Engineer: What surface does the binder cover on this target, a BZIP domain-containing protein from Pseudomonadota?

Analyst: A helix rich in lysine and arginine, and a neighbouring loop with an exposed leucine. All structures and outcomes here are computed predictions, not measurements.

Engineer: The target sequence is MTAVHLEDKDEILFRQIHPSFIQDGELSSQPFTPTSQAFAPTPKDEGYLSVDRSSMTSAGDSYRLFTSNGHASSAVYGVTVGEFCEQAIACIQAPIQASENQTANPAHALADYNPHKSGQQKNKAKRLKQRAIARGRLHP

The starting binder is SYAGLSPEAQRVVAALQEDGAEIRSWLRAGEVTLEEAEETFSLGYEALRPVFARHFSPEEMRALDRLYERLLRRFREVV

Backbone model:
Amino acid sequence: MTAVHLEDKDEILFRQIHPSFIQDGELSSQPFTPTSQAFAPTPKDEGYLSVDRSSMTSAGDSYRLFTSNGHASSAVYGVTVGEFCEQAIACIQAPIQASENQTANPAHALADYNPHKSGQQKNKAKRLKQRAIARGRLHP
Amino acid sequence: SYAGLSPEAQRVVAALQEDGAEIRSWLRAGEVTLEEAEETFSLGYEALRPVFARHFSPEEMRALDRLYERLLRRFREVV
Repeated sequence: MTAVHLEDKDEILFRQIHPSFIQDGELSSQPFTPTSQAFAPTPKDEGYLSVDRSSMTSAGDSYRLFTSNGHASSAVYGVTVGEFCEQAIACIQAPIQASENQTANPAHALADYNPHKSGQQKNKAKRLKQRAIARGRLHP
Repeated sequence: SYAGLSPEAQRVVAALQEDGAEIRSWLRAGEVTLEEAEETFSLGYEALRPVFARHFSPEEMRALDRLYERLLRRFREVV
């Protein structure tokens, strides 16, 4: 299977923020923000970070689809294809087909952290978190 | 000593120290370069500095800036 890379550097990719990756900000005026872990793949993710394409869905629709499939999310944040690319992380189309236990998601994409060592992945996640926070929370 | 700072400023001190320590551990393990460590740490601080400046006194901001610069310099000591 040949990977189809995302080429529109301005396209925002939506990332669901698991409730365990929300933390209090350092100041009382900065309520809940995502931790960098929300922007790094876990071991079971096999080096890929799941995102949804803003060219094919909205932040709200992405959230509703994700949670309707039984997954937990506290917020949606965004990172552009270009922001991933600046970190040498390729973004790949990865549409999800409908199955008995899963609704189709044609907007699904993967950010590929596999070329990078574990500490590099975490370091990049810290940088991508700052980009997402600067863009602001997209949902709610 | 940071004991004379407001509680919120002390929380920021602790957060900077923890973030610096985490990045230093990756640098020590050879998983990131010095340039990557410095860029990541500076990006985080510079993104938040305008918010800190509106919130903290000038004395507190001087303490935070000095801590930031010291932690940034300490990355060079690892390599």

How do they meet?

Analyst: The binder's first two helices and the loop between them cover the target helix from G119 to R127. Binder residues including V12, A15, H55 and F56 rest against the target loop at E26 and L27. Each mutant is compared with the incumbent, the best design so far.

Engineer: Binder E31, in the connecting loop, lies against target G119 and hydrogen-bonds to its backbone. What does E31→A do?

Analyst: Predicted affinity is about the same, so the incumbent stays. Alanine only grazes target G119 and Q120. New contacts with target F32 and Q120 may offset the lost bond and some lost packing elsewhere.

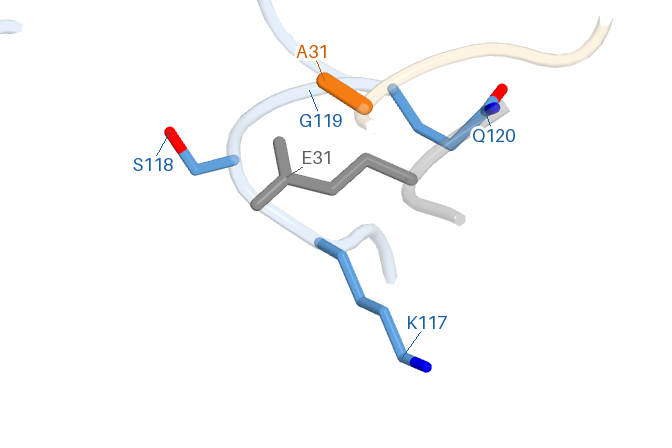
E31→A beside target K117 to Q120, with the old side chain gray, the new one orange and target residues blue. Only one of the repeated predictions is pictured each time, with dashes for its possible hydrogen bonds; the text goes by what most predictions agree on, which may be fewer bonds.

Engineer: In helix 2, E36 brushes target Q120, N123 and R127, while E39 forms a salt bridge with R127. What about E36→Q/E39→D?

Analyst: The predicted effect is strongly negative, and no reliable pose emerges. Removing one acid and shortening another near R127 may cost attraction, but neither change can be blamed individually.

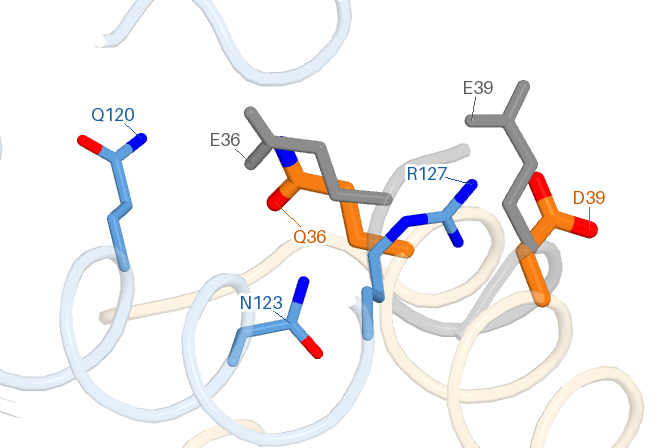
E36→Q/E39→D near target Q120, N123 and R127.

Engineer: And E36→K alone, replacing those same light contacts?

Analyst: Predicted affinity falls sharply, again without a dependable pose. A lysine facing this basic helix is probably repelled.

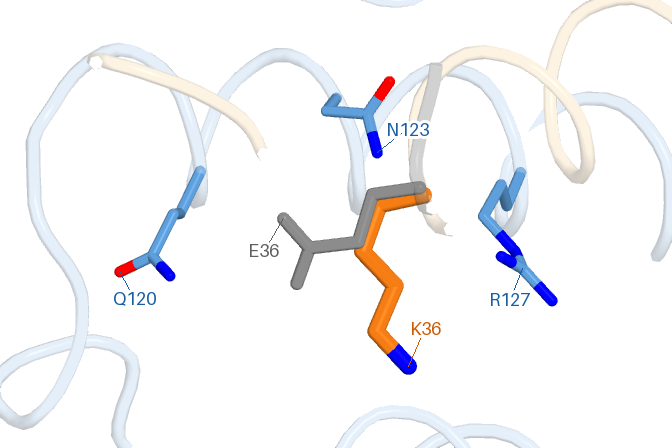
E36→K laid onto the earlier design's pose, near target Q120, N123 and R127.

Engineer: E22, in helix 1, makes a salt bridge with target K126. How does E22→L fare?

Analyst: The modelled interaction gets much weaker, and the binder's placement becomes uncertain. Leucine cannot pair with the lysine's charge, which likely explains the loss.

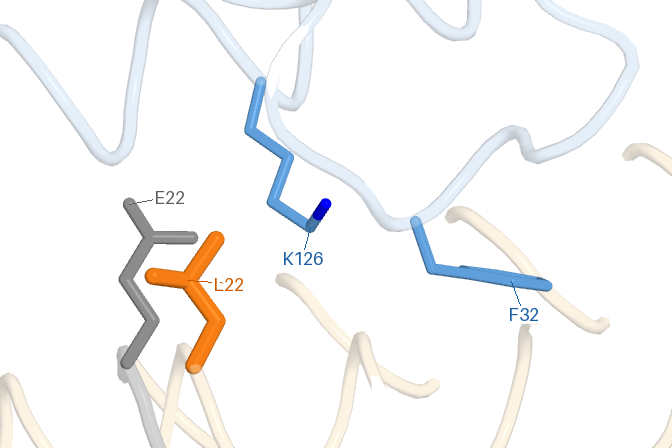
E22→L with target F32 and K126.

Engineer: Back at E31 and its hydrogen bond to the target's G119 backbone, what does E31→D give?

Analyst: Predicted affinity rises, and this mutant becomes the incumbent. Aspartate keeps the G119 contacts, adds packing against target K117 and gains a backbone hydrogen bond with Q120. The shorter acid seems to fit the start of the helix, where backbone NH groups are exposed and negative charge is favored.

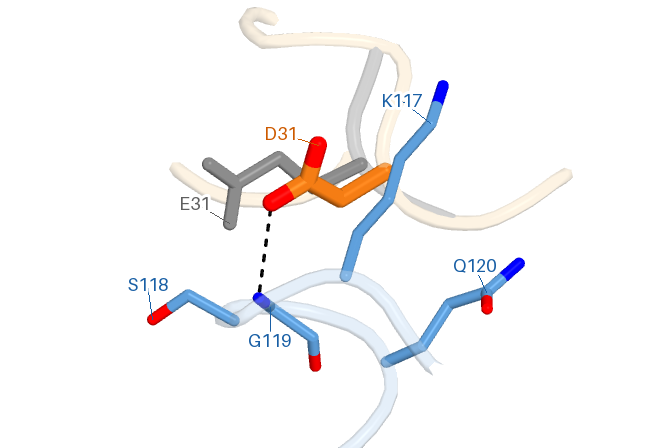
E31→D beside target K117, S118, G119 and Q120.

Engineer: D31 now holds those contacts, and H55, in helix 2, rests on target L27. What happens with D31→Y/H55→S?

Analyst: The pair is predicted to weaken binding greatly. Tyrosine still touches G119 and keeps the Q120 bond, but loses K117 and the G119 hydrogen bond. Serine has no lasting target contact, and binder F56 also leaves L27. Both patches suffer, so either change could be responsible.

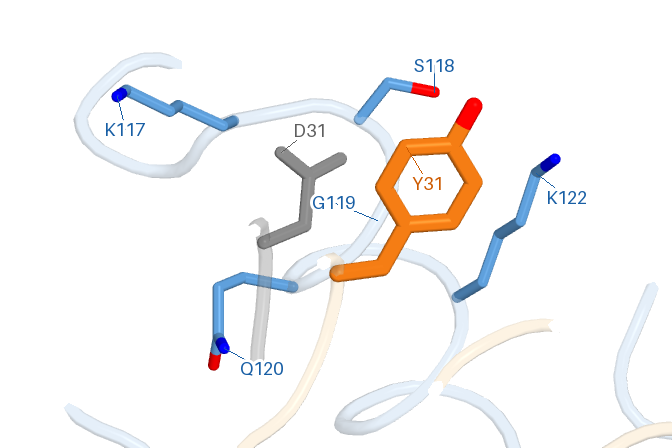
D31→Y beside target K117 to Q120 and K122.

Engineer: What if that histidine on target L27 changes alone, as H55→R?

Analyst: The predicted effect is negative, so H55 stays. Arginine still lies against L27, and the contacts do not explain the decline.

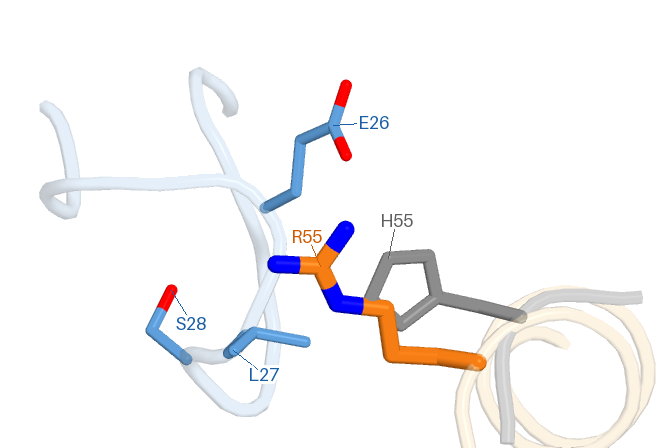
H55→R beside target E26, L27 and S28.

Engineer: L43, in helix 2, packs against target R127, and F56, in the loop after that helix, against L27. How about L43→W/F56→W?

Analyst: Predicted affinity falls. W43 reaches target R127 and R131, but W56 loses steady contact. Binder D31 trades its K117 contact and G119 hydrogen bond for a salt bridge with target K122. The added bulk may shift the binder, though the two changes cannot be separated.

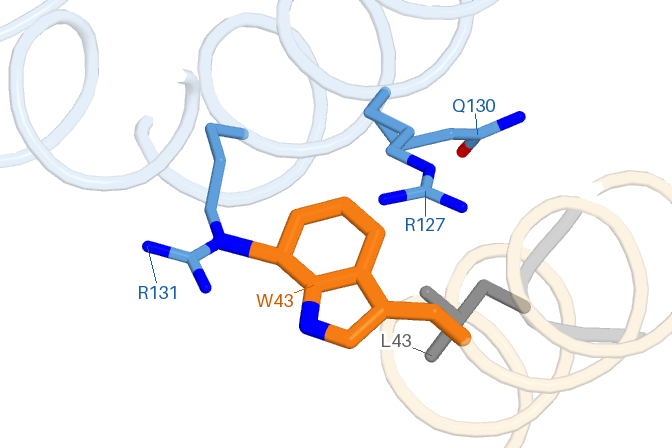
L43→W beside target R127, Q130 and R131.

Engineer: Returning to the salt bridge with target K126, what does E22→D do?

Analyst: The modelled interaction gets weaker. Aspartate makes no consistent contact with the target. Taken with the leucine result, this suggests position 22 needs both the negative charge and the reach of glutamate.

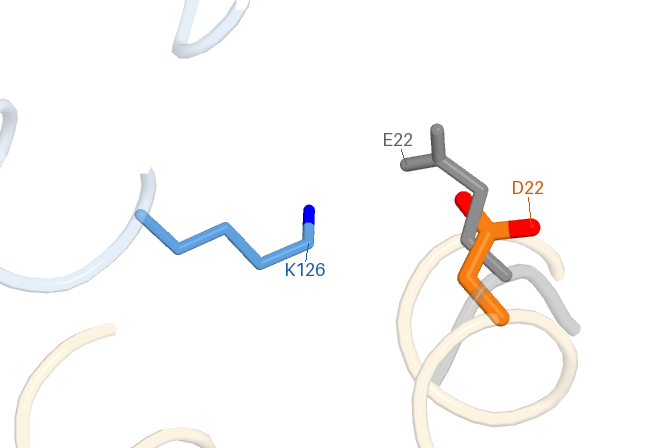
E22→D with target K126.

Engineer: In this incumbent, E36 just skims target N123 and R127. How does E36→K fare here?

Analyst: It is predicted to weaken binding severely, with no trustworthy pose. The repeat fits charge repulsion, which can matter even where direct contact is slight.

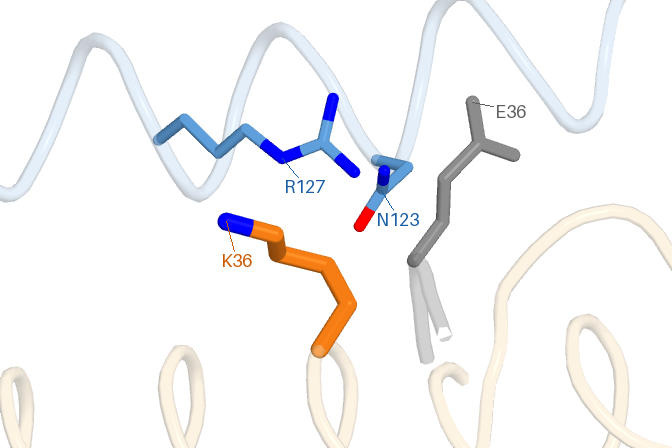
E36→K near target N123 and R127.

Engineer: F56 sits against target L27. What about F56→M?

Analyst: Predicted affinity falls. Methionine, like tryptophan earlier, fails to stay in contact, so phenylalanine's shape probably matters beyond its being hydrophobic.

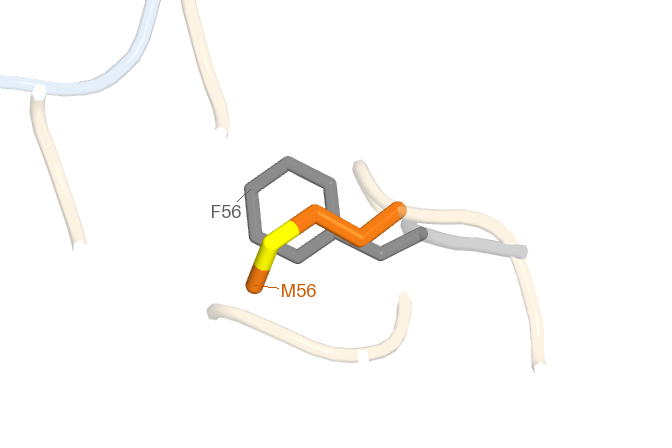
F56→M with the old binder laid onto the new pose, and no target residue close enough to draw.

Engineer: W26, in helix 1, lies across target G119, K122, N123 and K126. R66, in helix 3, has no regular target contact. What comes of W26→F/R66→E?

Analyst: The predicted effect is strongly positive, and both changes enter the incumbent. F26 covers the same target residues, while E66 remains away from the interface. The smaller ring may sit better in the hollow beside the glycine, or the more negative binder may suit the basic helix. Neither change is isolated, so the credit stays with the pair.

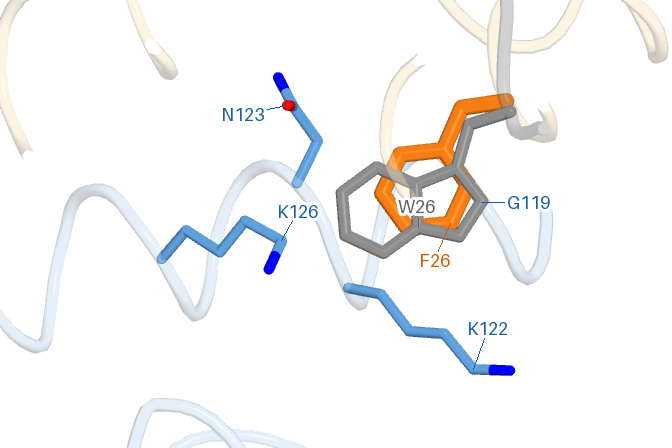
W26→F against target G119, K122, N123 and K126.

Engineer: E39 has its salt bridge with target R127. What does E39→D do on its own?

Analyst: The modelled interaction gets stronger, making this the incumbent. D39 only grazes R127, while binder V32 regains a contact with target Q120 that lapsed with the previous pair. The salt bridge appears dispensable here, but the contacts do not clearly explain the gain.

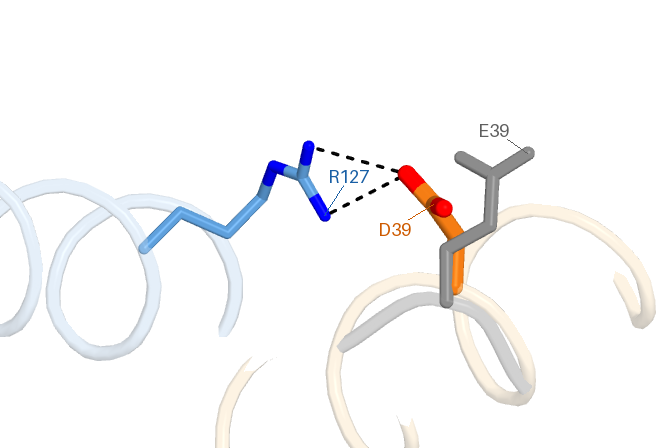
E39→D with target R127.

Engineer: A15, in helix 1, packs against target E26. And A15→Q?

Analyst: Predicted affinity hardly moves, so alanine stays. Glutamine makes only glancing contact with E26, suggesting this position has room to spare.

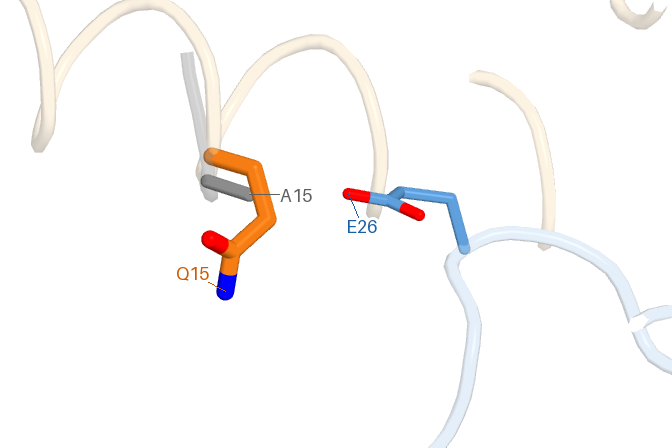
A15→Q beside target E26.

Engineer: L43 now rests on target R127 and Q130. What does L43→R give?

Analyst: Predicted affinity falls steeply, and no convincing pose remains. Placing an arginine against the target's own arginine probably causes repulsion.

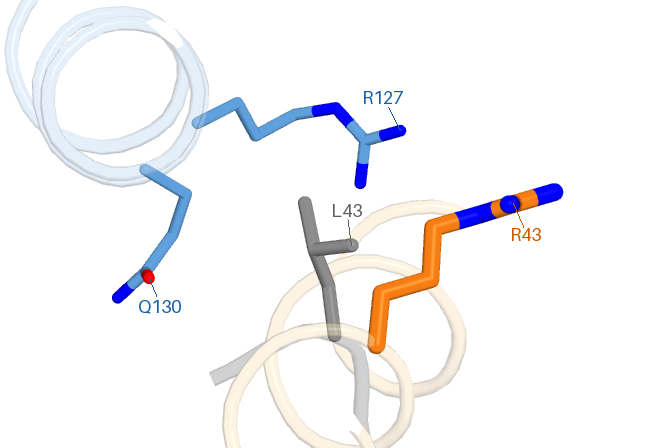
L43→R laid onto the earlier design's pose, near target R127 and Q130.

Engineer: And L43→E, against those same target residues?

Analyst: The predicted effect is neutral, and leucine is kept. Glutamate forms a salt bridge with R127 and still touches Q130, but binder T40 loses its hydrogen bond to R127 and V32 leaves target Q120. Gains and losses may cancel.

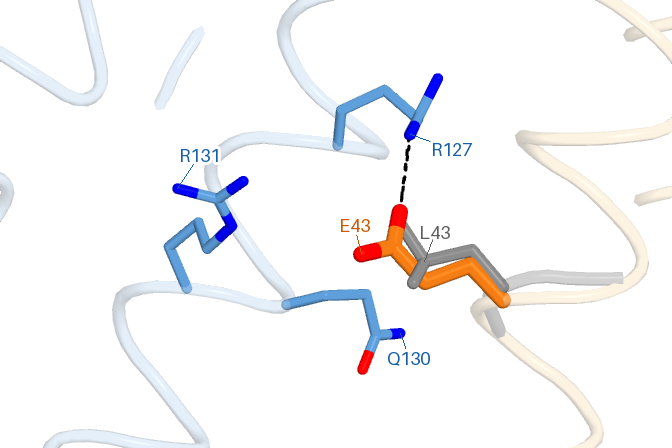
L43→E beside target R127, Q130 and R131.

Engineer: E36 now only brushes target N123. What about E36→Q alone?

Analyst: The modelled interaction is essentially unchanged, and the incumbent stands. Glutamine brushes N123 too, so avoiding positive charge seems to matter more here than keeping an acid. This mutant also carries D39, so the earlier loss with E36→Q/E39→D apparently depends on the rest of the sequence.

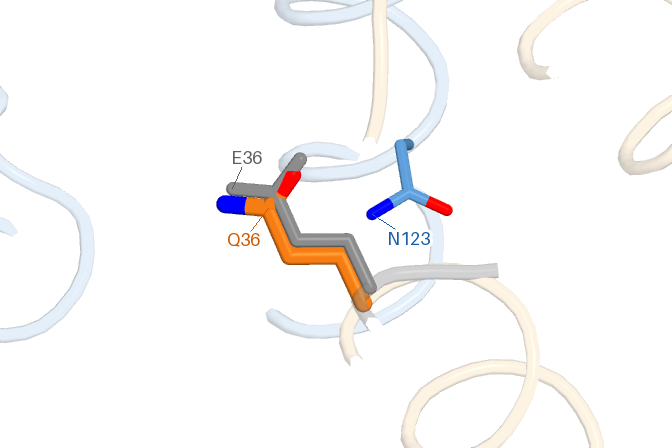
E36→Q near target N123.

Engineer: F26 spans target G119, K122, N123 and K126. How does F26→V fare?

Analyst: It is predicted to weaken binding drastically. Valine keeps only the G119 contact. It is probably too short to fill the hollow and meet the lysines' nonpolar stems, as both aromatic rings do.

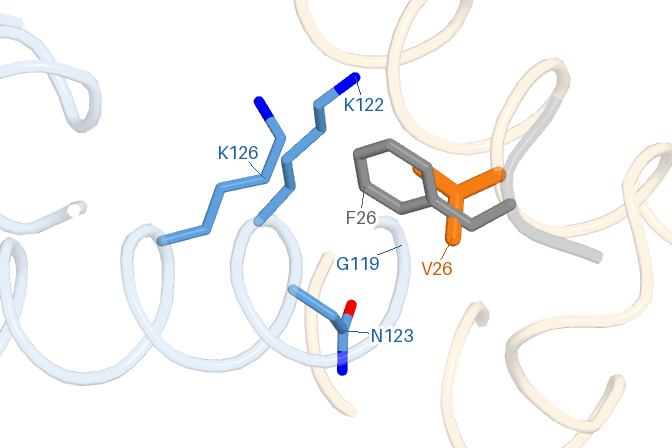
F26→V with target G119, K122, N123 and K126.

Engineer: Which design is best overall?

Analyst: The one carrying W26→F/E31→D/E39→D/R66→E. Its predicted affinity is far above the start's, and its modelled interface is confident.

Its sequence is SYAGLSPEAQRVVAALQEDGAEIRSFLRAGDVTLEEAEDTFSLGYEALRPVFARHFSPEEMRALDELYERLLRRFREVV

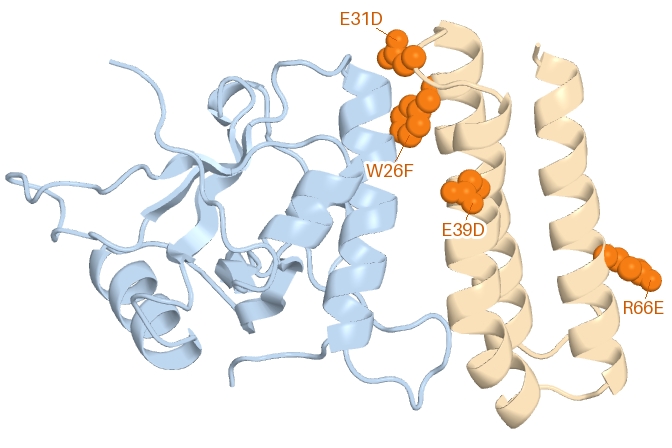
The final complex, with the target pale blue, the binder pale orange and side chains that differ from the start as orange spheres.

Engineer: So what does this target want from a binder?

Analyst: The predictions favor an aromatic ring at binder position 26, against target G119, K122, N123 and K126, with phenylalanine in the best design. They favor aspartate at 31, by the start of the target helix, and glutamate at 22 to reach K126. On the target loop, they favor keeping H55 and F56 against L27. Binder V12, D19, I23, V32 and T40 also carry the modelled interface, though no mutant tests them.

Binder position 39 does better with aspartate in the improved design, 43 accepts leucine or glutamate, and 15 and 36 tolerate glutamine. The predictions argue against positive charge at 36 or 43, a shorter or nonpolar residue at 22, a small side chain at 26, and arginine at 55 or methionine at 56.